Antibody Fv design against an Hpt domain-containing protein

The target was the Hpt domain-containing protein from a Planctomycetales bacterium.

Target sequence: MTTTTTDAPIYSTLADDPDWAELVEMFVDDVPDRIATIEHSYTSGDRESLRRVAHQLKGAAGSYGFDSVTDVAAQLERAIDTAEPADVIDQATERLIATCQRLRSGTPQ

Starting Fv, numbered sequentially along each chain: VH: EVQLQQSGVELVRAGSSVKMSCKASGYTSTSLIINWVKQRPGQGLEWIGYNLIILGIATYNEKFKGKTTLTVDKSSNTAYMQLRSLTSEDSAVYFCARTGSPFGYDPLDYWGQGTTLTVSS VL: DIQMTQIPSSLSASLGDRVSISCRASQDIYELLNWYQQKPDGTIKLLIYFADKLASGVPSRFSGSGSGTDYSLTISNLEQEDIATYFCQQSDSLPLTFGGGTKLEIK

A model of the two together, with the target as the first chain:
């Protein structure tokens, strides 16, 4: 495996709105539990649960200002819905996890 | 051990209004979303709407938009539902129920005991 | 609105029996399907969430299954305290909608 770049943090487009900042923080704080569910569903072969969590993230992330999560979640959901090969589903799952791991509350400093 | 404590039985006249409450306790974080559900005698459950406690933002089932107003007092972690222009069709048990996650797809994991409303002519 | 069709509307069974309740959604709900128990005194609690996940404190004789549009709740080894009305509910789309309920009696 090669990596030549640092994975940059992803901040919400709503993070500097005082009405939304606390909700963004709550969303980001819940993400590790969602990653754990994705990892468990993936390693156990539970495609229905994996599809469900992708669907949930696709529907919710944009509302909290994280469209990049919406995009990668939609890719995984679609790959499962269309029965893509295992390596396509593997890669989509990895991209979703990696994107979720980059999420941060607050504003860039 | 989240608890949702609802206000007591309401006996009201047709045409008036009533306001009932749902107080969340037993958890250190703010209850995120309080839902309201109607159950008429011998019938099933109808979702009325919810309030996002932190922002005081309400989302309504279209069926109940002219009938209800959902509000919150964030400092006391209490949600309120006001019903207006009461008729006999409004006689029901009204439950509050919590959604504890910001994701919006989570189940109604804790329920209040219900508030019985009887509307008389 | 997503219509939830629940069958049967009532059910009579003996202690120790195994029973199943069916719930069908009018469209795919991505396993965002929950089951609730309403006791005779009117109190409601969550039993199953996301189609097959057992809620905290719920006995393992309750189980859920299904995907897409078709779901079921199974109660094995029926006990007296299982006398209740059971409701399914979808949380995929607003408005949240419930099945019509299944009243369970022990004969």
């Amino acid at each position: 495996m090669t990596t030549t770049t640092t994975d940059a943090p992803i901040y919400s487009t709503l993070a500097d709105d005082p009405d939304w900042a606390e909700l963004v923080e709550m969303f980001v704080d819940d993400v590790p539990d969602r990653i754990a569910t994705i990892e468990h569903s993936y390693t156990s072969g539970d495609r229905e649960s994996l599809r469900r969590v992708a669907h949930q993230l696709k529907g919710a992330a944009g509302s909290y200002g994280f469209d990049s999560v919406t995009d990668v979640a939609a890719q995984l959901e679609r790959a499962i819905d269309t029965a893509e090969p295992a390596d396509v589903i593997d890669q989509a799952t990895e991209r979703l996890i990696a994107t979720c791991q980059r999420l941060r509350s607050g504003t860039p400093q | 051990e989240v608890q949702l404590q609802q206000s007591g039985v309401e006996l009201v006249r047709a045409g008036s209004s009533v306001k009932m409450s749902c107080k969340a306790s037993g958890y250190t974080s703010t209850s995120l979303i309080i839902n309201w559900v109607k159950q008429r005698p011998g019938q099933g459950l109808e979702w009325i709407g919810y309030n996002l406690i932190i922002l005081g933002i309400a989302t309504y089932n279209e069926k109940f938009k002219g009938k209800t107003t959902l509000t919150v007092d964030k400092s006391s972690n209490t949600a309120y539902m006001q019903l207006r222009s009461l008729t006999s069709e409004d006689s029901a048990v009204y439950f509050c129920a919590r959604t504890g996650s910001p994701f919006g797809y989570d189940p109604l994991d804790y329920w209040g005991q219900g508030t019985t409303l009887t509307v008389s002519s | 609105d997503i219509q939830m069709t629940q069958i049967p509307s009532s059910l009579s069974a003996s202690l120790g029996d195994r029973v199943s309740i069916s719930c069908r959604a009018s469209q795919d709900i991505y396993e965002l399907l929950n089951w609730y128990q309403q006791k005779p005194d009117g109190t409601i609690k969550l039993l199953i969430y996301f189609a097959d996940k057992l809620a905290s404190g719920v006995p393992s004789r309750f189980s859920g299954s299904g995907s897409g549009t078709d779901y079921s709740l199974t109660i094995s080894n029926l006990e007296q305290e299982d006398i209740a009305t059971y409701f399914c509910q979808q949380s995929d789309s607003l408005p949240l909608t419930f099945g019509g309920g299944t009243k369970l009696e022990i004969k």

All structures and effects on binding described here were computed, not measured.

The first trial combined heavy-chain p.Asp106Trp with light-chain p.Tyr30Glu. Asp106 had formed a salt bridge with target Arg34, and Tyr30 had rested against target Arg51 and His55. The variant's predicted affinity fell sharply below that of the starting design. No reliable complex was modelled, and either mutation could have been responsible.

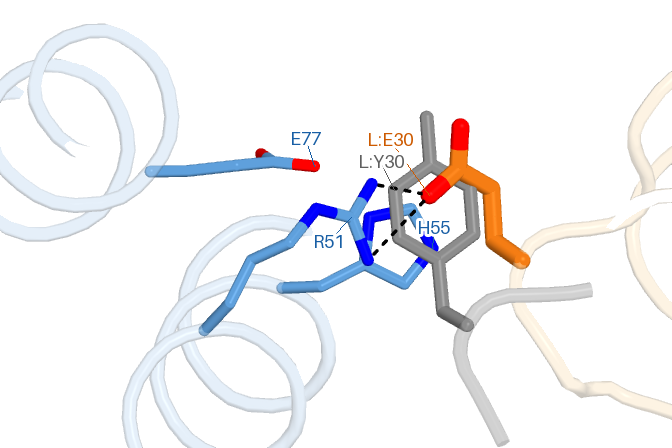
Light-chain p.Tyr30Glu near target Arg51, His55 and Glu77, with the old side chain gray, the new one orange and target residues blue. Here and below, any dashes link polar atoms that lie close in one sampled model; the discussion ignores those that don't recur across predictions.

Trial 2 paired light-chain p.Tyr30His and p.Leu32Asn, altering the CDR-L1 residues that lay against target Arg51 and His55, and Arg52 and Gln56, respectively. With both in the sequence, expected affinity was far lower. The binding mode became uncertain, perhaps because the loop offered less nonpolar surface to this helix.

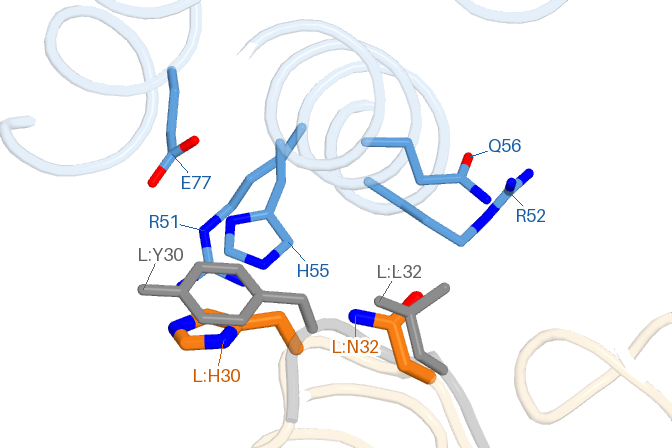
Light-chain p.Tyr30His and p.Leu32Asn superposed on the earlier complex, with target Arg51, Arg52, His55 and Gln56.

Trial 3 introduced heavy-chain p.Tyr105Asp and light-chain p.Lys53Leu. Tyr105 had touched target Gln56 and Gly59, while Lys53 had sat near the similarly charged target Arg52. Carrying both, the binder was predicted to bind better, and it became the best design so far. Heavy-chain Asp105 and Asp106 both hydrogen-bonded to target Gln56, and Leu53 made no lasting contact. Light-chain Glu31 also traded its proximity to target Glu48 for a salt bridge with Arg51. Added hydrogen bonds and reduced repulsion could both have helped, so neither mutation could be credited alone.

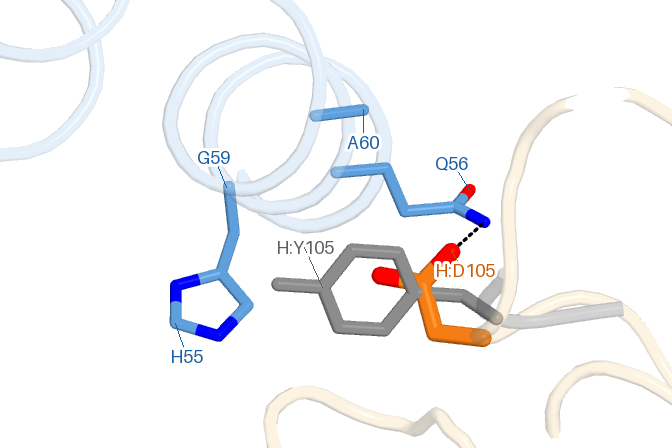
Heavy-chain p.Tyr105Asp with target His55, Gln56, Gly59 and Ala60.

Trial 4 tested heavy-chain p.Leu55Met with light-chain p.Glu31Tyr. Leu55 had nestled against target Asp19, Trp20 and Leu23, and Glu31 had paired with target Arg51. Predicted affinity was roughly maintained, and the pair was not adopted. Met55 kept leucine's partners, as suited another hydrophobic side chain, while Tyr31 lay against target Glu48 and Arg52, possibly offsetting the lost salt bridge.

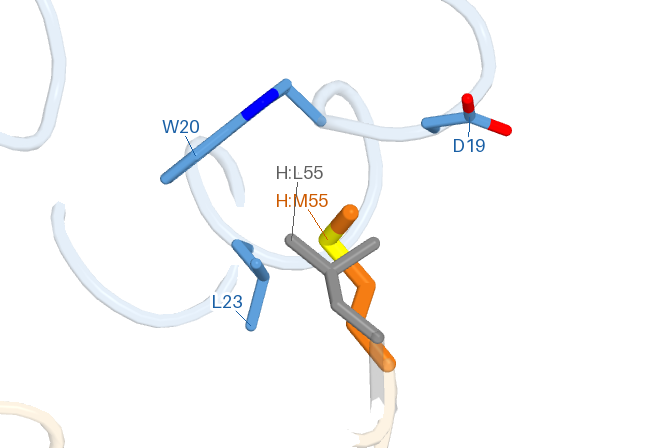
Heavy-chain p.Leu55Met with target Asp19, Trp20 and Leu23.

Trial 5 made heavy-chain p.Asp105Leu, replacing a hydrogen-bond partner of target Gln56. Once leucine was in place, computed affinity was much lower. Leu105 found no stable contact, heavy-chain Phe103 lost touch with Gln56, and light-chain Glu31 lost its salt bridge. The position apparently favored a side chain able to hydrogen-bond to the glutamine's amide.

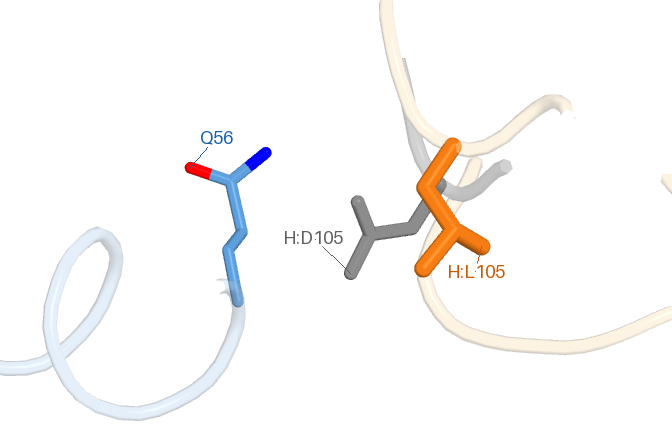
Heavy-chain p.Asp105Leu with target Gln56.

Trial 6 joined heavy-chain p.Phe103Arg to light-chain p.Tyr30Asn. Phe103 had reached from CDR-H3 to target Phe27, Asp30, Arg34, Gln56, Leu57 and Ala60, and Tyr30 had covered target Arg51 and His55. The binder was predicted to bind far worse than the best design so far. It had no dependable placement, and the effects of removing the two rings could not be separated.

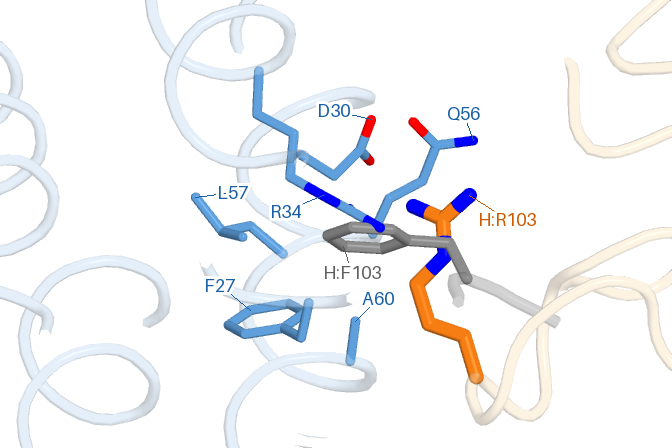
Heavy-chain p.Phe103Arg with target Phe27, Asp30, Arg34, Gln56, Leu57 and Ala60.

Trial 7 combined light-chain p.Asp28Gln and p.Glu31Phe, at two residues that each formed a salt bridge with target Arg51. Expected affinity decreased steeply, and no convincing complex emerged. Removing both of the arginine's acidic partners at once was a plausible cause, although phenylalanine might also have fitted poorly.

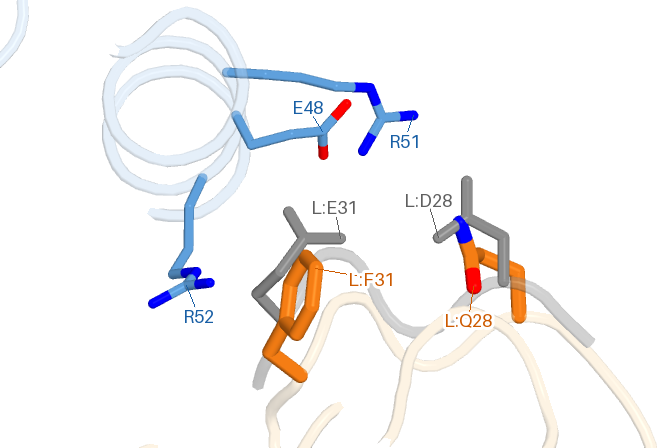
Light-chain p.Asp28Gln and p.Glu31Phe with target Glu48, Arg51 and Arg52.

Trial 8 made heavy-chain p.Pro102Leu and light-chain p.Leu32Ser. Pro102 had contacted target Met26, Phe27, Asp30 and Tyr64, with a backbone hydrogen bond to Tyr64, while Leu32 had met target Arg52 and Gln56. With these mutations, predicted affinity was far lower. Leu102 kept the hydrogen bond but packed only against target Leu23 and Met26, and Ser32 had no steady partner. Heavy-chain Ile54 and Lys74 also lost target Glu22, suggesting that the binder had shifted.

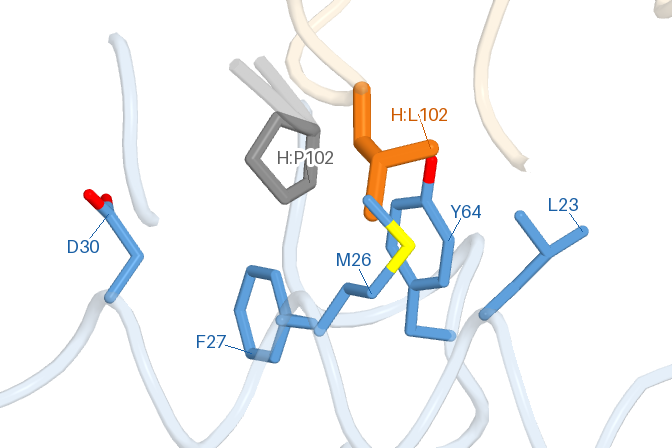
Heavy-chain p.Pro102Leu with target Leu23, Met26, Phe27, Asp30 and Tyr64.

Trial 9 tested heavy-chain p.Asp106Arg, where the aspartate had bonded to target Arg34 and Gln56. Carrying it, the binder was modelled as binding much worse. Arg106 formed a salt bridge with target Asp30 but sat close to the positive Arg34. Heavy-chain Asp105 took over the bridge to Arg34, yet Pro102 lost target Phe27, Asp30 and Tyr64. The new ion pairs apparently could not make up for repulsion and disturbed packing.

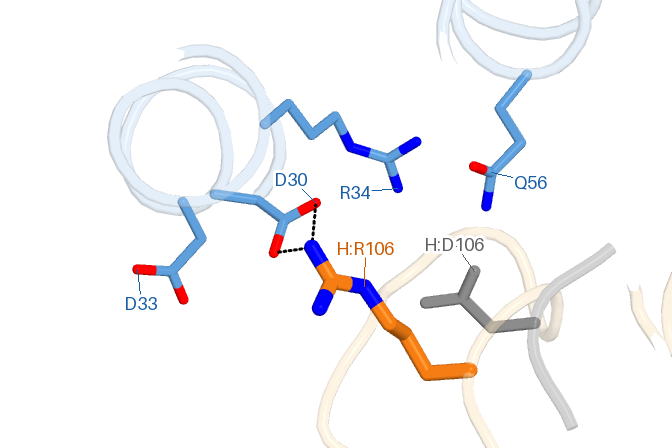
Heavy-chain p.Asp106Arg with target Asp30, Asp33, Arg34 and Gln56.

Trial 10 paired light-chain p.Phe50Ile and p.Asp92Trp. Phe50 had leaned on target Arg52 and Gln56, and Asp92 had hydrogen-bonded to target His55. The variant's computed affinity dropped greatly. Without a trustworthy complex, it was unclear whether the lost ring, the lost hydrogen bond or tryptophan's bulk mattered most.

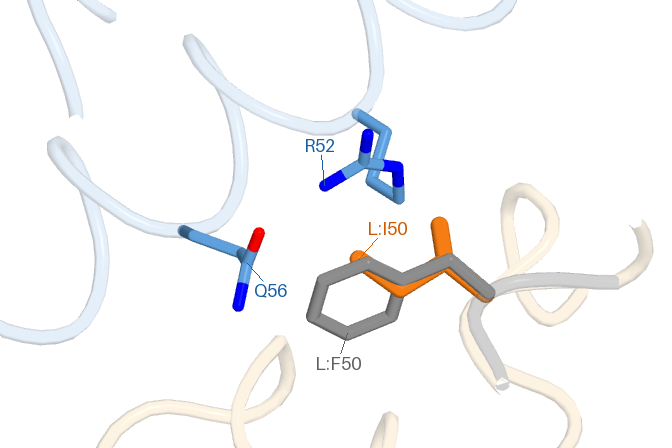
Light-chain p.Phe50Ile superposed on the earlier complex, with target Arg52 and Gln56.

Trial 11 made light-chain p.Tyr30Trp, changing the ring that lay over target Arg51 and His55. With tryptophan there, predicted affinity was essentially unchanged, and tyrosine was retained. Trp30 preserved both contacts and also reached target Glu77. Either broad aromatic face seemed adequate against the flat arginine and histidine groups.

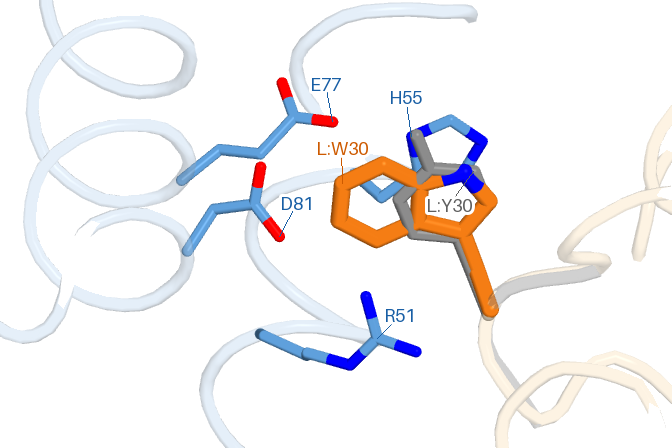
Light-chain p.Tyr30Trp with target Arg51, His55, Glu77 and Asp81.

Trial 12 introduced heavy-chain p.Phe103Lys alone, at the residue lodged among target Phe27, Asp30, Arg34, Gln56, Leu57 and Ala60. The binder was expected to bind far worse, and it could not be placed with confidence. As with arginine earlier, a positive charge probably suited neither this partly hydrophobic site nor the neighboring Arg34.

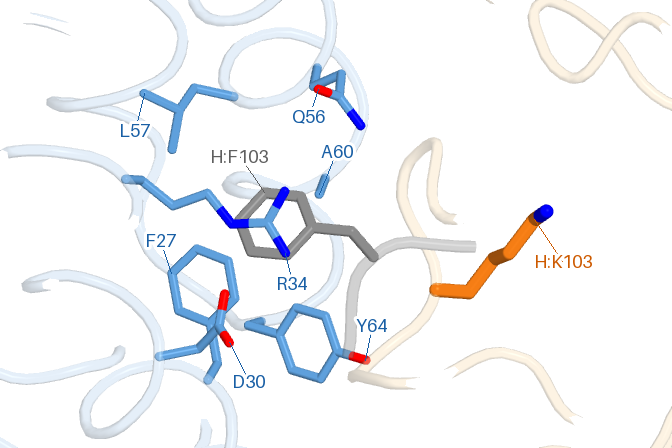
Heavy-chain p.Phe103Lys superposed on the earlier complex, with target Phe27, Asp30, Arg34, Leu57 and Ala60.

Trial 13 tested light-chain p.Glu31Met, replacing a salt-bridge partner of target Arg51. Predicted affinity increased, making this the best design so far. Met31 packed against target Glu48 and Arg52, and light-chain framework Ser67 also reached Glu48. A flexible, neutral side chain may have fitted beside Glu48 better than an acid, while light-chain Asp28 still paired with Arg51. Tyrosine had reached the same residues without a gain, though alongside another mutation, so the contacts did not fully explain the result.

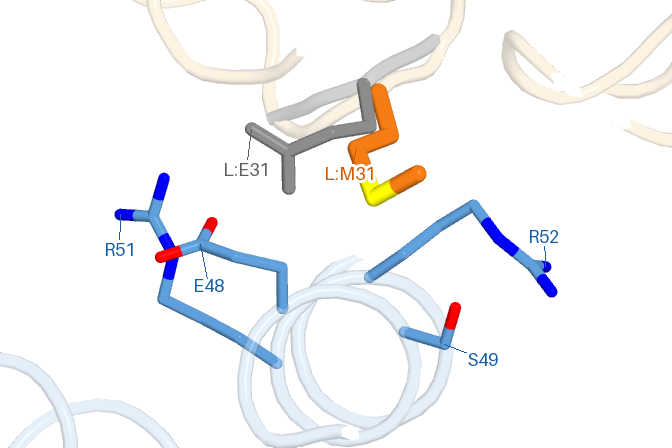
Light-chain p.Glu31Met with target Glu48, Ser49, Arg51 and Arg52.

Trial 14 made light-chain p.Tyr30Asp at the contact with target Arg51 and His55. Once aspartate was in the sequence, computed affinity was far lower, and the binding mode was unresolved. Despite the nearby arginine, a negative charge apparently could not substitute for a large ring, consistent with the earlier variants here.

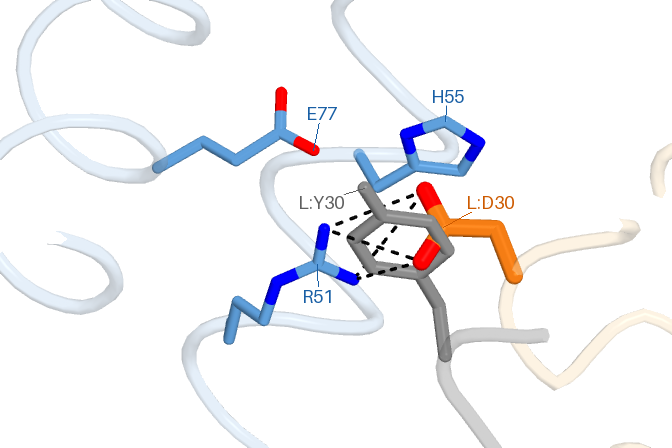
Light-chain p.Tyr30Asp with target Arg51, His55 and Glu77.

Trial 15 combined heavy-chain p.Leu55Asn and light-chain p.Phe50Thr. Leu55 had touched target Asp19, Trp20 and Leu23, and Phe50 had touched target Arg52 and Gln56. The binder was predicted to bind worse than the best design so far. Asn55 made only a hydrogen bond to the Asp19 backbone, and Thr50 kept only Arg52. Thinner hydrophobic packing at either site could have accounted for the decline.

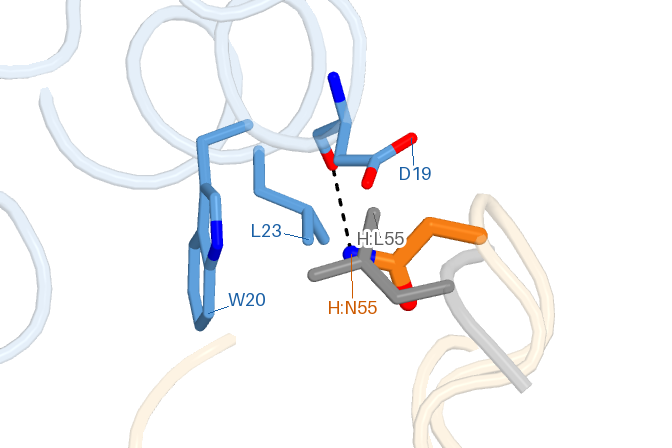
Heavy-chain p.Leu55Asn with target Asp19, Trp20 and Leu23.

Trial 16 tested light-chain p.Leu32Phe, where leucine had fitted against target Arg52 and Gln56. Expected affinity decreased sharply, and no credible complex was obtained. Since the smaller, polar asparagine and serine had also fared badly in paired mutations, this position may have required both leucine's shape and its hydrophobicity.

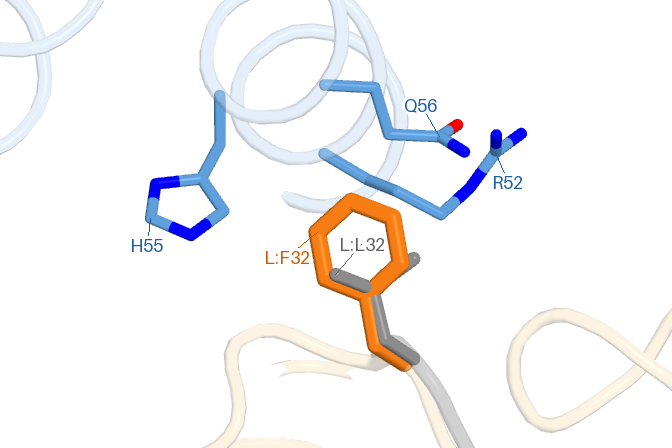
Light-chain p.Leu32Phe superposed on the earlier complex, with target Arg52, His55 and Gln56.

The best design overall came from trial 13 and carried heavy-chain p.Tyr105Asp with light-chain p.Lys53Leu and p.Glu31Met. Its interface was modelled with confidence, and its predicted binding was far better than at the start.

Final sequence: VH: EVQLQQSGVELVRAGSSVKMSCKASGYTSTSLIINWVKQRPGQGLEWIGYNLIILGIATYNEKFKGKTTLTVDKSSNTAYMQLRSLTSEDSAVYFCARTGSPFGDDPLDYWGQGTTLTVSS VL: DIQMTQIPSSLSASLGDRVSISCRASQDIYMLLNWYQQKPDGTIKLLIYFADLLASGVPSRFSGSGSGTDYSLTISNLEQEDIATYFCQQSDSLPLTFGGGTKLEIK

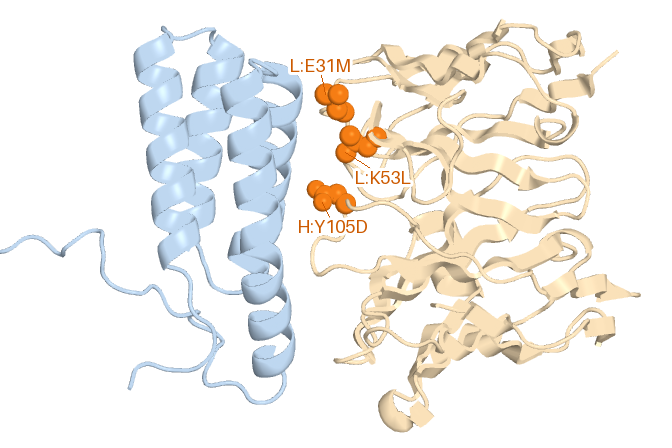
The final complex, with the target pale blue, the binder pale orange and side chains differing from the start as orange spheres.

On the heavy chain, the predictions favored Phe103 in the site lined by target Phe27, Leu57 and Ala60, and aspartates at 105 and 106 facing target Gln56 and Arg34. They were also consistent with keeping Pro102 against target Tyr64 and a hydrophobic residue at 55 against target Trp20 and Leu23, though these were changed only in pairs.

On the light chain, they favored tyrosine or tryptophan at 30 over target Arg51 and His55, methionine at 31 beside target Glu48 and Arg52, and leucine at 32 against target Arg52 and Gln56. Paired mutations gave weaker support for Asp28, Phe50, Asp92 and an uncharged residue at 53. The clearest choices to avoid were positive charge at heavy-chain 103 or 106, leucine at heavy-chain 105, aspartate at light-chain 30 and phenylalanine at light-chain 32.